# Designing a minibinder for an XdhC family protein

How can a small protein cover exposed hydrophobic side chains when charged groups sit right beside them? Burying nonpolar surface is favorable, but taking water away from a charge is costly unless a partner replaces it. Our target, an XdhC family protein, poses this problem to a 65-residue minibinder. All structures and binding outcomes here are computed predictions, not measurements.

Target sequence: MQGSQLDVLKGCHDCLNSGNRVTLVSVVKTWGTSPRPVGSLLAVADDGRFYGSVSGGCVEEDLIRELINNPVSSPQQFIYGETQEERHRFGLPCGGALELIAEPLSKLDEVEVLITAIEQRKTVTRSLNVDNGQVSVSPWEAEEPELIQFENHTYWKNVIGPQWRLVIVGAGETGRFLAEFAQGLGFSIVVSDPRPDYRNNWLMKDIPLAEGFPDDVIDSLNIDKRTAIVTVAHDPKVDDMALLTALKSEAFYIGALGSKLNNKNRRARLMEHFDFTQEQVNHLHGPVGIDIGSKTPSEIAISILAEIIATKNGKT

Starting binder: MKKKKKYLFEVKFTLQDPDGVRKVKTIRLKFDDIPTSTQEIVDAIIFFYPSVFKGPKLLSAKRLN

This is the structural model for those sequences.
Amino acid sequence: MQGSQLDVLKGCHDCLNSGNRVTLVSVVKTWGTSPRPVGSLLAVADDGRFYGSVSGGCVEEDLIRELINNPVSSPQQFIYGETQEERHRFGLPCGGALELIAEPLSKLDEVEVLITAIEQRKTVTRSLNVDNGQVSVSPWEAEEPELIQFENHTYWKNVIGPQWRLVIVGAGETGRFLAEFAQGLGFSIVVSDPRPDYRNNWLMKDIPLAEGFPDDVIDSLNIDKRTAIVTVAHDPKVDDMALLTALKSEAFYIGALGSKLNNKNRRARLMEHFDFTQEQVNHLHGPVGIDIGSKTPSEIAISILAEIIATKNGKT
Amino acid sequence: MKKKKKYLFEVKFTLQDPDGVRKVKTIRLKFDDIPTSTQEIVDAIIFFYPSVFKGPKLLSAKRLN
């Protein structure tokens, strides 16, 4: 389980509404294979509730107990793994160190501003003056979280942004596996299929089908750079309808199922019959997915998600 | 590229979606020849949109080139 920024902030909101004191903890430096990257959050309430993680289980019990017993009144740095004894005690890798900043969190309106920004799919920078505890929230300025020095003060700048989102056009078997696996990867998922038989047979209760035409669904979502769109309906008219809108959007990844030849013909159709340039159709990942010899719908879904993840993380 | 001239049109039309709601759509279509009838444009819309949707109704067509 990986606690999203939204989940942690909603937890903060619940705890503050209950009148509890909340400590917010940020990962500011970690080791390369850590399961919780820089910018990850943990919230700890004085009644023992907690949300999120900073180490994937290595230090959480110790840290939570410390913060409950000795609450911080201002930003305070915590370092785990400075010594071999600590690394052994907490199960940290050789040379592994975890640097955290814990801060008291008391302002409900600050938490609400962040939640609203995430839900509106806006990315913001949360800047903490580590020396005096002052927090400001500004439009997005940096690509990644960072600890910086400015005018003799240390600032922790975290990037607070929406979940990564996967839009799936096609509610068949491949679409179902995509939704299921992407849900486990922490994606926010939207599934669209206009065909009645597929809509009537969609059984995932926690991911209801979007209403309307796929192109209208895509328009209504205000597609951003944290959205991937894949078409897997196996119906050229359904898939192509979605692509007319998707290929003009800000999505970081757009893919379509089908053979290399089918996608070559698709690109030609888009340019021949619609107002697309070569540059626009070049954004299409078709055939979608990394070639892993996949043969079944579930293997194809893995192939697709592998390519999406590689693109998301800058590896392609 | 050496090729035939295409005529680019901005086409506005309505379709009924699968939930029974009639939606207005605007798309850009290329034709080999200038369409001479409303039905020719409607037929192009039907060719590209899934047949499960109810009757397209053309609202306007405007040549862009």
């Amino acid at each position: 389980m990986q606690g999203s920024q939204l989940d942690v902030l909603k937890g903060c909101h619940d705890c503050l509404n209950s009148g509890n004191r909340v400590t917010l903890v940020s990962v500011v430096k970690t080791w390369g294979t850590s399961p919780r990257p820089v910018g990850s959050l943990l919230a700890v309430a004085d009644d023992g509730r907690f949300y999120g993680s900073v180490s994937g289980g290595c230090v959480e019990e110790d840290l939570i107990r410390e913060l409950i017993n000795n609450p911080v009144s201002s930003p305070q740095q915590f370092i785990y793994g400075e010594t071999q004894e600590e690394r052994h005690r907490f199960g940290l890798p050789c040379g592994g160190a975890l640097e955290l900043i814990a801060e008291p969190l008391s302002k409900l309106d600050e938490v609400e501003v962040l939640i609203t920004a995430i839900e509106q799919r806006k990315t913001v920078t949360r800047s903490l003056n580590v020396d005096n505890g002052q927090v400001s929230v500004s439009p997005w300025e940096a690509e990644e979280p960072e600890l910086i020095q400015f005018e003799n003060h240390t600032y922790w700048k975290n990037v607070i942004g929406p979940q990564w989102r996967l839009v799936i056009v096609g509610a068949g078997e491949t679409g179902r596996f995509l939704a299921e696996f992407a849900q486990g990867l922490g994606f926010s998922i939207v599934v669209s299929d206009p065909r009645p038989d597929y809509r009537n047979n969609w059984l995932m209760k926690d991911i209801p089908l979007a209403e309307g035409f796929p192109d209208d669904v895509i328009d209504s979502l205000n597609i951003d750079k944290r959205t991937a769109i894949v078409t897997v309906a196996h119906d050229p008219k359904v898939d192509d309808m979605a692509l007319l809108t998707a290929l003009k959007s800000e999505a970081f990844y757009i893919g379509a199922l089908g053979s290399k030849l089918n996608n070559k013909n698709r690109r030609a159709r888009l340019m021949e019959h619609f107002d697309f340039t070569q540059e626009q159709v070049n954004h299409l990942h078709g055939p979608v997915g990394i070639d892993i010899g996949s043969k079944t719908p579930s293997e194809i879904a893995i192939s697709i998600l592998a390519e999406i993840i590689a693109t998301k993380n800058g590896k392609t | 590229m050496k090729k035939k001239k295409k005529y680019l049109f901005e086409v506005k039309f309505t379709l009924q979606d699968p939930d029974g709601v009639r939606k207005v759509k605007t798309i850009r279509l290329k034709f080999d020849d200038i369409p001479t009838s409303t039905q020719e444009i409607v037929d192009a819309i039907i060719f590209f949109y899934p047949s499960v949707f109810k009757g397209p109704k053309l609202l306007s067509a405007k040549r862009l080139n």

Residues numbered above 65 belong to the target, and all others named here belong to the binder. On the target, Phe213 lies near Asp215 and Asp216, while His273 and Phe274 sit between Glu272 and Asp275. A helix adds Lys237, Val238 and Met241. Each step mutates the current lead, the best design so far.

## 1. Arg28→Met, Lys30→Tyr, Val52→Tyr

On the binder's second strand, Arg28 forms a salt bridge with Asp275, while Lys30 lies against Glu272, His273 and Phe274 and hydrogen-bonds to the target backbone. Loop residue Val52 grazes Pro194 and Pro196.

If these mutations are introduced, binding is predicted to weaken, so the lead stands. No reliable pose emerges. Removing two positive charges beside acidic residues is a plausible cause.

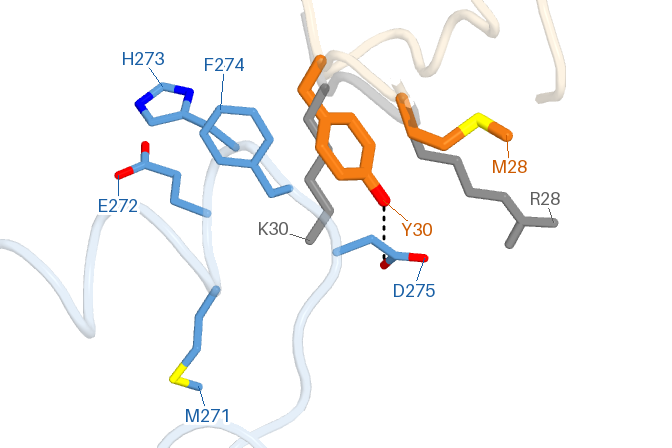
Lys30→Tyr and Arg28→Met near target Met271 through Asp275, with old side chains gray, new ones orange and target residues blue. These views use one predicted model apiece and draw its polar contacts as dashes; a bond that most other predictions lack is treated as absent in the text.

## 2. Pro18→Met, Lys25→Met, Lys30→Met, Phe53→Ile

Loop residues Pro18 and Phe53 both touch Pro194 and Phe213, and Phe53 also reaches Met241. On the second strand, Lys25 rests on Phe213 and pairs with Asp215 and Asp216, while Lys30 meets His273.

These changes greatly decrease predicted affinity and are discarded. The binder cannot be placed with confidence. Methionine is about as long as lysine but cannot form salt bridges, which may be part of the cost.

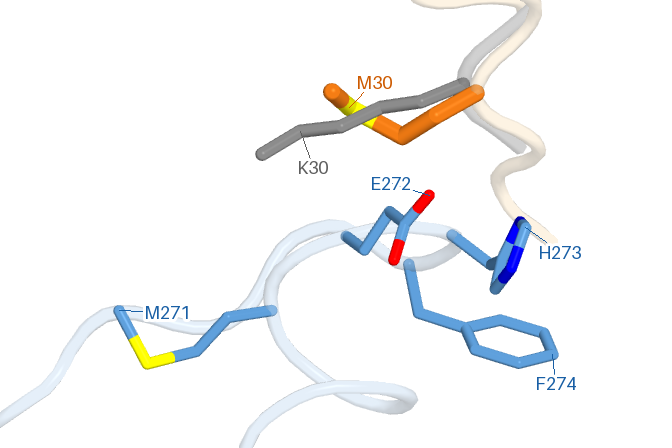
Lys30→Met, overlaid on the earlier pose, near target Met271 through Phe274.

## 3. Tyr49→Glu, Pro50→Glu

In the loop after the binder's helix, Tyr49 touches Met241, and Pro50 nestles against Lys237, Val238 and Met241.

This mutant is expected to bind less avidly than the current lead and is dropped. Its pose is uncertain, but two carboxylates probably suit valine and methionine poorly, even with Lys237 nearby.

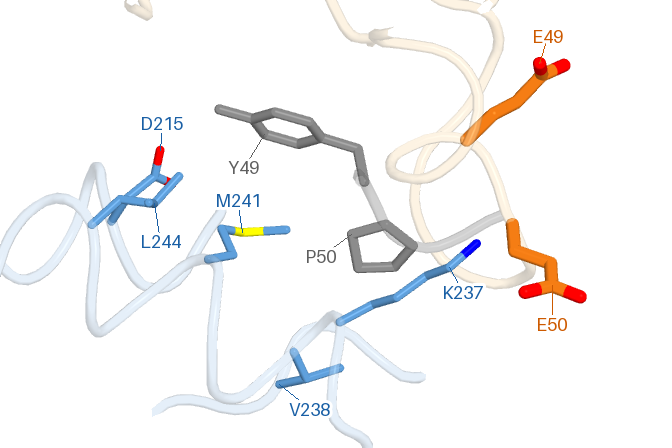
Pro50→Glu and Tyr49→Glu, overlaid on the earlier pose, near target Lys237, Val238 and Met241.

## 4. Asp17→Asn, Tyr49→Thr

Asp17, on the first strand, lies against Phe213. Tyr49 contacts Met241.

Modeling suggests that the binder gains affinity, and this variant becomes the lead. Asn17 stays on Phe213, while Thr49 only brushes Lys237, so the tyrosine contact appears dispensable. A neutral amide may be easier than a carboxylate to bury in this acidic neighborhood, though either mutation could be responsible.

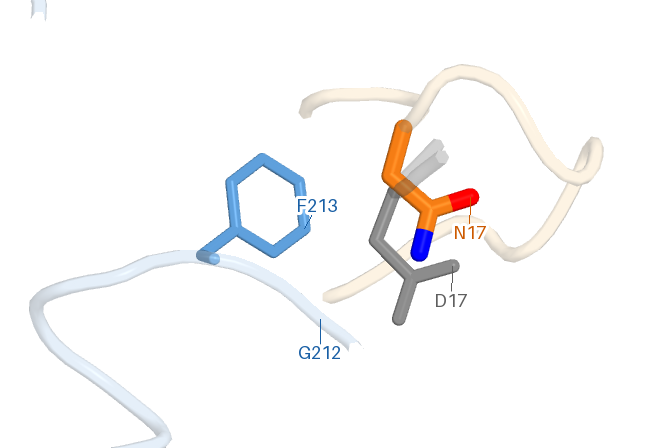
Asp17→Asn beside target Gly212 and Phe213.

## 5. Asn17→Asp, Ala44→Lys, Phe48→Asp, Thr49→Ala

In the binder's helix, Phe48 sits against His273 and Phe274, while Ala44 has no steady partner. Asn17 touches Phe213, and Thr49 grazes Lys237.

With these mutations, binding is predicted to weaken sharply, and none is kept. No dependable pose results. Swapping an aromatic ring for a charge against Phe274 is a likely contributor.

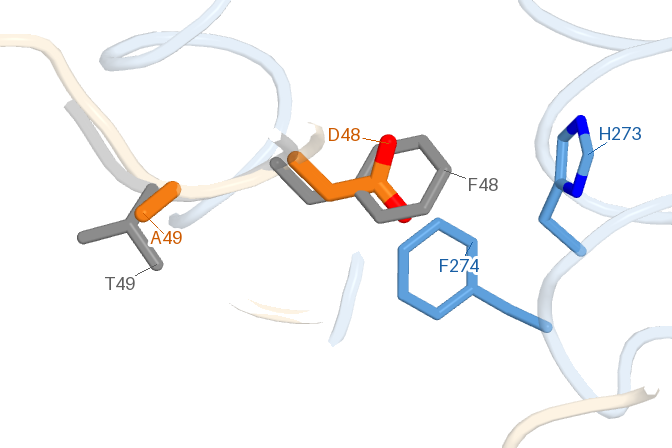
Phe48→Asp and Thr49→Ala with target His273 and Phe274.

## 6. Gln16→Leu, Ile27→Val, Phe47→Gly

Gln16, on the first strand, skims Phe213, and Ile27, on the second, makes no lasting contact. Helix residue Phe47 hydrogen-bonds to Lys237 through its backbone.

These changes leave predicted affinity about the same, and the lead stays. Val27 now reaches Phe274, Phe48 trades His273 for Leu244, and Lys25 and Thr49 meet Met241. Meanwhile Leu16 leaves the target and Gly47 only grazes Lys237, so gains and losses may cancel.

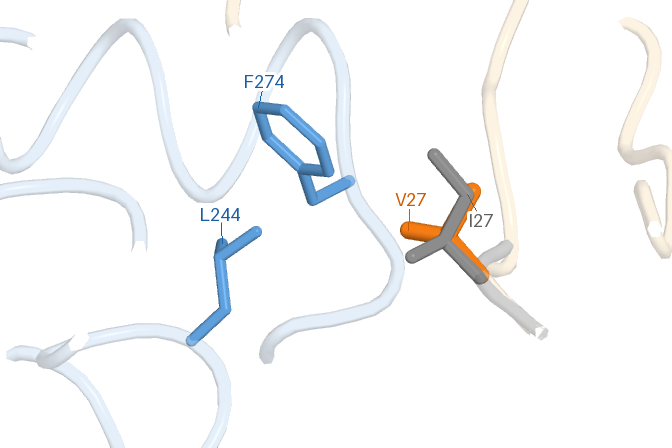
Ile27→Val near target Leu244 and Phe274.

## 7. Phe31→Arg, Phe48→Asp, Thr49→Leu, Arg63→Lys

Strand residues Phe31 and Arg63 have no steady target contact. Phe48 leans on His273 and Phe274, and Thr49 brushes Lys237.

The mutant is expected to bind far less avidly than the lead and is set aside. Its placement is unresolved. It shares Phe48→Asp with step 5, strengthening that suspicion, although Arg31 might also disturb the fold.

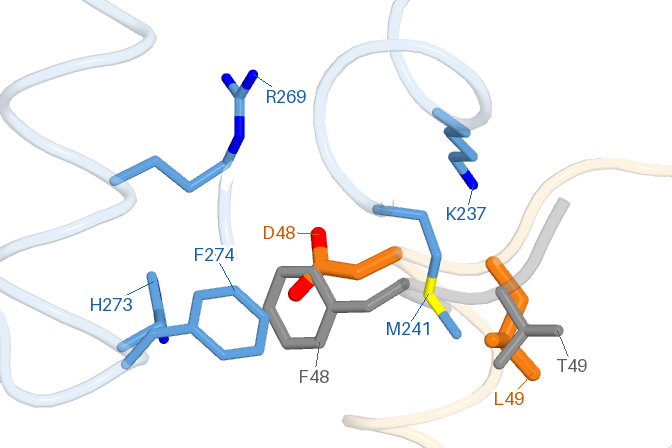
Phe48→Asp and Thr49→Leu near target Lys237, Met241, His273 and Phe274.

## 8. Phe48→Glu, Pro50→Gln, Phe53→Lys

These nonpolar residues span the site: Phe48 at Phe274, Pro50 at Val238 and Met241, and Phe53 among Pro194, Phe213 and Met241.

Modeling suggests a large loss of affinity, with no trustworthy pose, so the lead is unchanged. All three replacements prefer water, and together they probably dismantle a hydrophobic face.

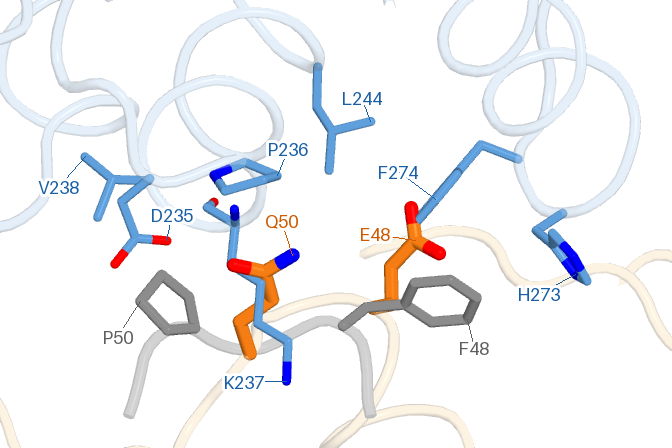
Pro50→Gln and Phe48→Glu, overlaid on the earlier pose, near target Lys237, Val238, His273 and Phe274.

## 9. Lys25→Thr, Lys30→Tyr

Lys25 covers Phe213 and bridges to Asp215 and Asp216. Lys30 runs alongside Glu272, His273 and Phe274.

If both are replaced, predicted binding weakens greatly, and the pair is rejected. No clear pose remains. Lysine offers a hydrocarbon stem for rings and a charged tip for acids, a combination that both patches may favor.

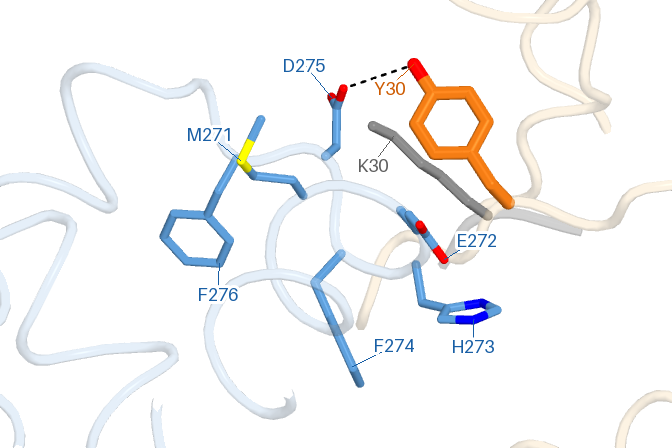
Lys30→Tyr beside target Met271 through Phe276.

## 10. Asn17→Leu, Asp19→Leu, Lys30→Glu, Phe47→Ala

Asn17 touches Phe213, and loop residue Asp19 sits near the like charge of Glu211. The backbones of Lys30 and Phe47 bond to His273 and Lys237, respectively.

These changes sharply decrease modeled affinity and are not retained. There is no reliable pose to inspect, but Glu30 could be repelled by Glu272 and Asp275, outweighing any relief from removing Asp19.

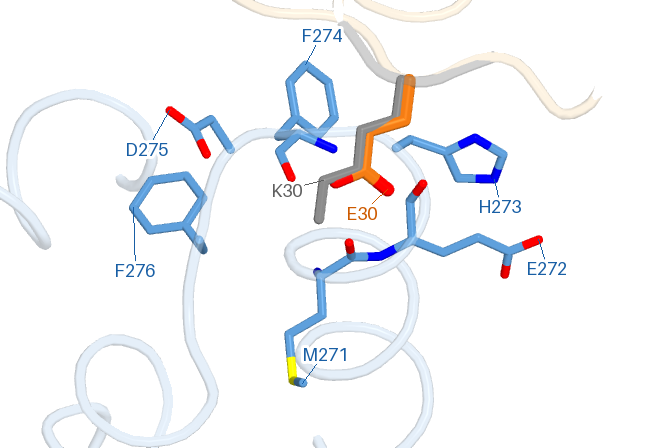
Lys30→Glu, overlaid on the earlier pose, near target Glu272, His273 and Asp275.

## 11. Leu29→Tyr, Thr49→Ala

Leu29, on the second strand, contacts Phe274. Thr49 lightly touches Lys237.

This mutant is expected to bind less avidly, so the lead holds. Tyr29 touches His273 and Phe274 and hydrogen-bonds to the former, and Lys30 gains a salt bridge with Asp275. However, Lys30 loses Phe274, Phe48 loses His273 and Val52 loses Pro194. New polar bonds may not repay lost packing.

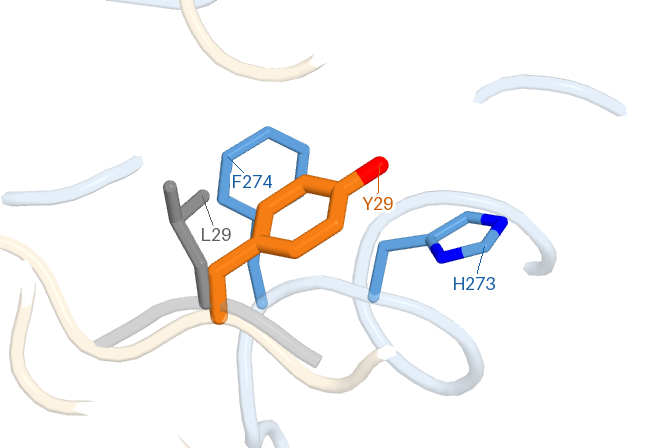
Leu29→Tyr beside target His273 and Phe274.

## 12. Gln16→Phe, Lys25→Met, Lys30→Tyr

Gln16 skims Phe213, Lys25 pairs with Asp215 and Asp216, and Lys30 lies against Glu272 through Phe274.

Modeling suggests that the binder loses much of its affinity, and the variant is dropped. No convincing pose appears. As in steps 2 and 9, both lysines are gone, which points to their charges as useful.

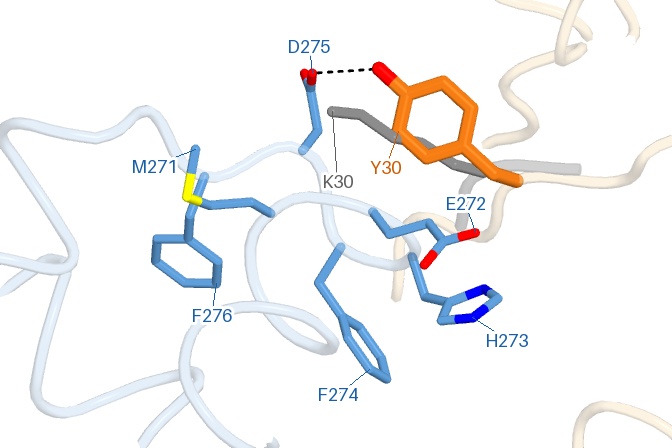
Lys30→Tyr with target Met271 through Phe276.

## 13. Lys2→Ser, Ile27→Val, Phe47→Gly

Neither Lys2, in the N-terminal loop, nor Ile27 steadily touches the target. The Phe47 backbone bonds to Lys237.

If these mutations are introduced, binding is predicted to improve, and all three enter the lead. Val27 meets Phe274, and Phe48 shifts from His273 to Leu244. Gly47 only grazes Lys237, whose hydrogen bond passes to the Ile46 backbone. Smaller side chains may let the surfaces settle together, but step 6 had the same pair, so adding Ser2 or retaining Gln16 apparently matters.

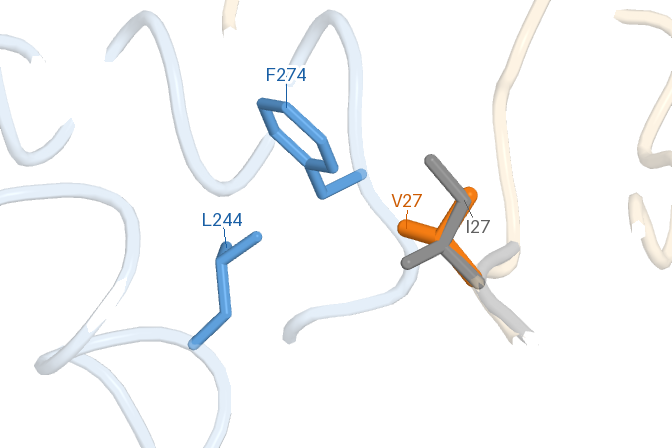
Ile27→Val with target Leu244 and Phe274.

## 14. Gln16→Leu, Ala44→Val

Gln16 brushes Phe213, while Ala44 has no steady partner on the target.

These changes decrease predicted affinity and are discarded. Val44 reaches His273, but Leu16 makes no lasting contact and the binder's Lys6 loses its salt bridge with Glu272. That loss may outweigh the added packing.

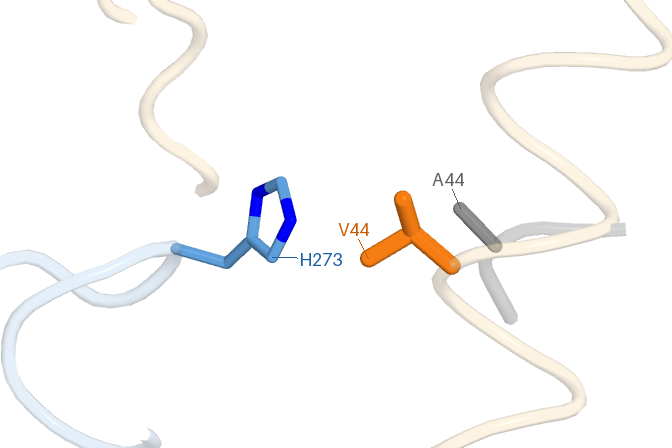
Ala44→Val beside target His273.

## 15. Val11→Ile, Gln16→Leu

On the first strand, Val11 makes no stable target contact and Gln16 skims Phe213.

The mutant is expected to bind less avidly than the lead, which stays. Ile11 gains no partner, Leu16 grazes Phe213, and Leu15 slips off that ring. Leu16 has now appeared in three variants without improvement, suggesting that glutamine suits this position better.

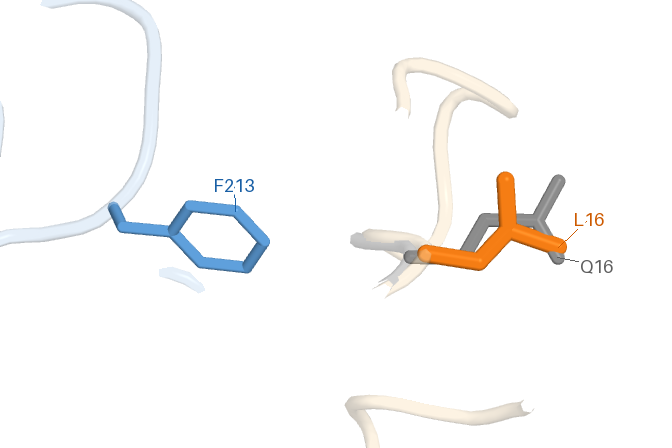
Gln16→Leu beside target Phe213.

## 16. Phe13→Tyr, Lys23→Arg, Leu29→Tyr, Asn65→Asp

On the second strand, Lys23 rests on Phe213 and Leu29 on Phe274. First-strand Phe13 and terminal Asn65 lack steady target contacts.

Modeling suggests a gain in affinity, and all four mutations are carried forward. Arg23 keeps Phe213, Tyr29 spans His273 and Phe274, and Tyr13 and Asp65 remain off the interface. Lys30 gains contact with Asp275 and exchanges its Met271 hydrogen bond for another to His273. Lys6 touches Glu272 without a salt bridge, and Ile46 loses its bond to Lys237.

Broader aromatic packing may help, but Tyr29 also featured in the predicted loss at step 11, so it cannot take the credit alone.

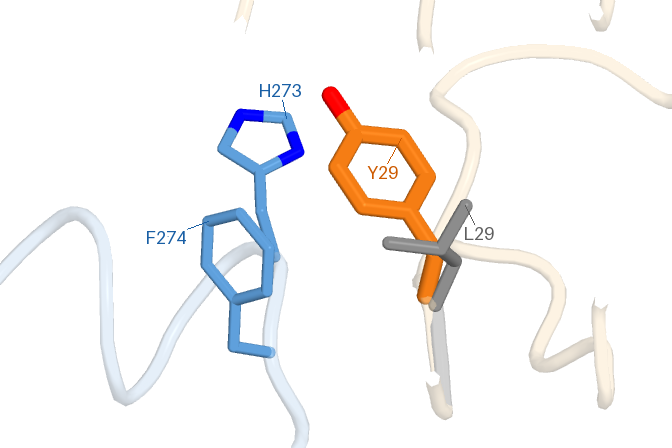
Leu29→Tyr with target His273 and Phe274.

## 17. Ser37→Thr, Gly47→Ala, Thr49→Ala

In the current lead, the Gly47 backbone bonds to Lys237, which Thr49 grazes. Loop residue Ser37 has no steady contact.

With these mutations, predicted binding stays about the same, and the lead is retained. Both alanines preserve the earlier contacts, and Lys25 adds packing against Asp215. A backbone bond and a glancing touch probably ask little of the side chains.

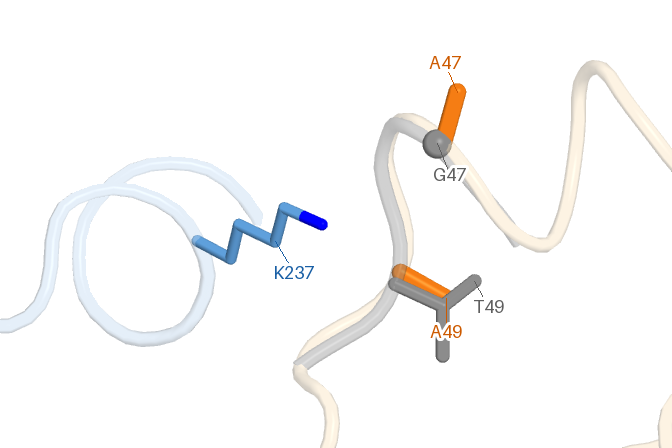
Gly47→Ala and Thr49→Ala near target Lys237.

## What this target wants from a binder

The best design comes from step 16 and is predicted to bind far better than the start, with a confidently modeled interface. It carries Lys2→Ser, Phe13→Tyr, Asp17→Asn, Lys23→Arg, Ile27→Val, Leu29→Tyr, Phe47→Gly, Tyr49→Thr and Asn65→Asp.

Final binder: MSKKKKYLFEVKYTLQNPDGVRRVKTVRYKFDDIPTSTQEIVDAIIGFTPSVFKGPKLLSAKRLD

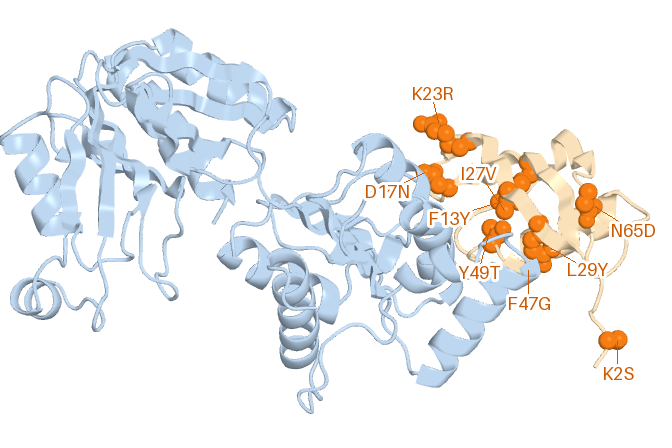
The final complex, with the target pale blue, the binder pale orange and side chains that differ from the start as orange spheres.

The predictions favor hydrophobic coverage bordered by long, positive side chains. Binder Val27, Tyr29 and Phe48 gather around target Phe274. Pro50 covers Val238 and Met241, Val52 meets Pro194 through Pro196, and Phe53 joins Leu15, neutral Asn17 and Arg23 at Phe213. Lys25 pairs with Asp215 and Asp216, while Arg28 and Lys30 pair with Asp275, and the Lys30 backbone bonds to His273. Small residues suffice at binder positions 47 and 49.

The predictions disfavor acids at position 48, polar or charged replacements at 50 and 53, removal of the lysines at 25 and 30, and probably leucine at 16. Because every mutation came with others, each preference is an inference, best supported where different combinations agree: keep Phe48 against the target's aromatic patch, and keep positive charges beside its acids.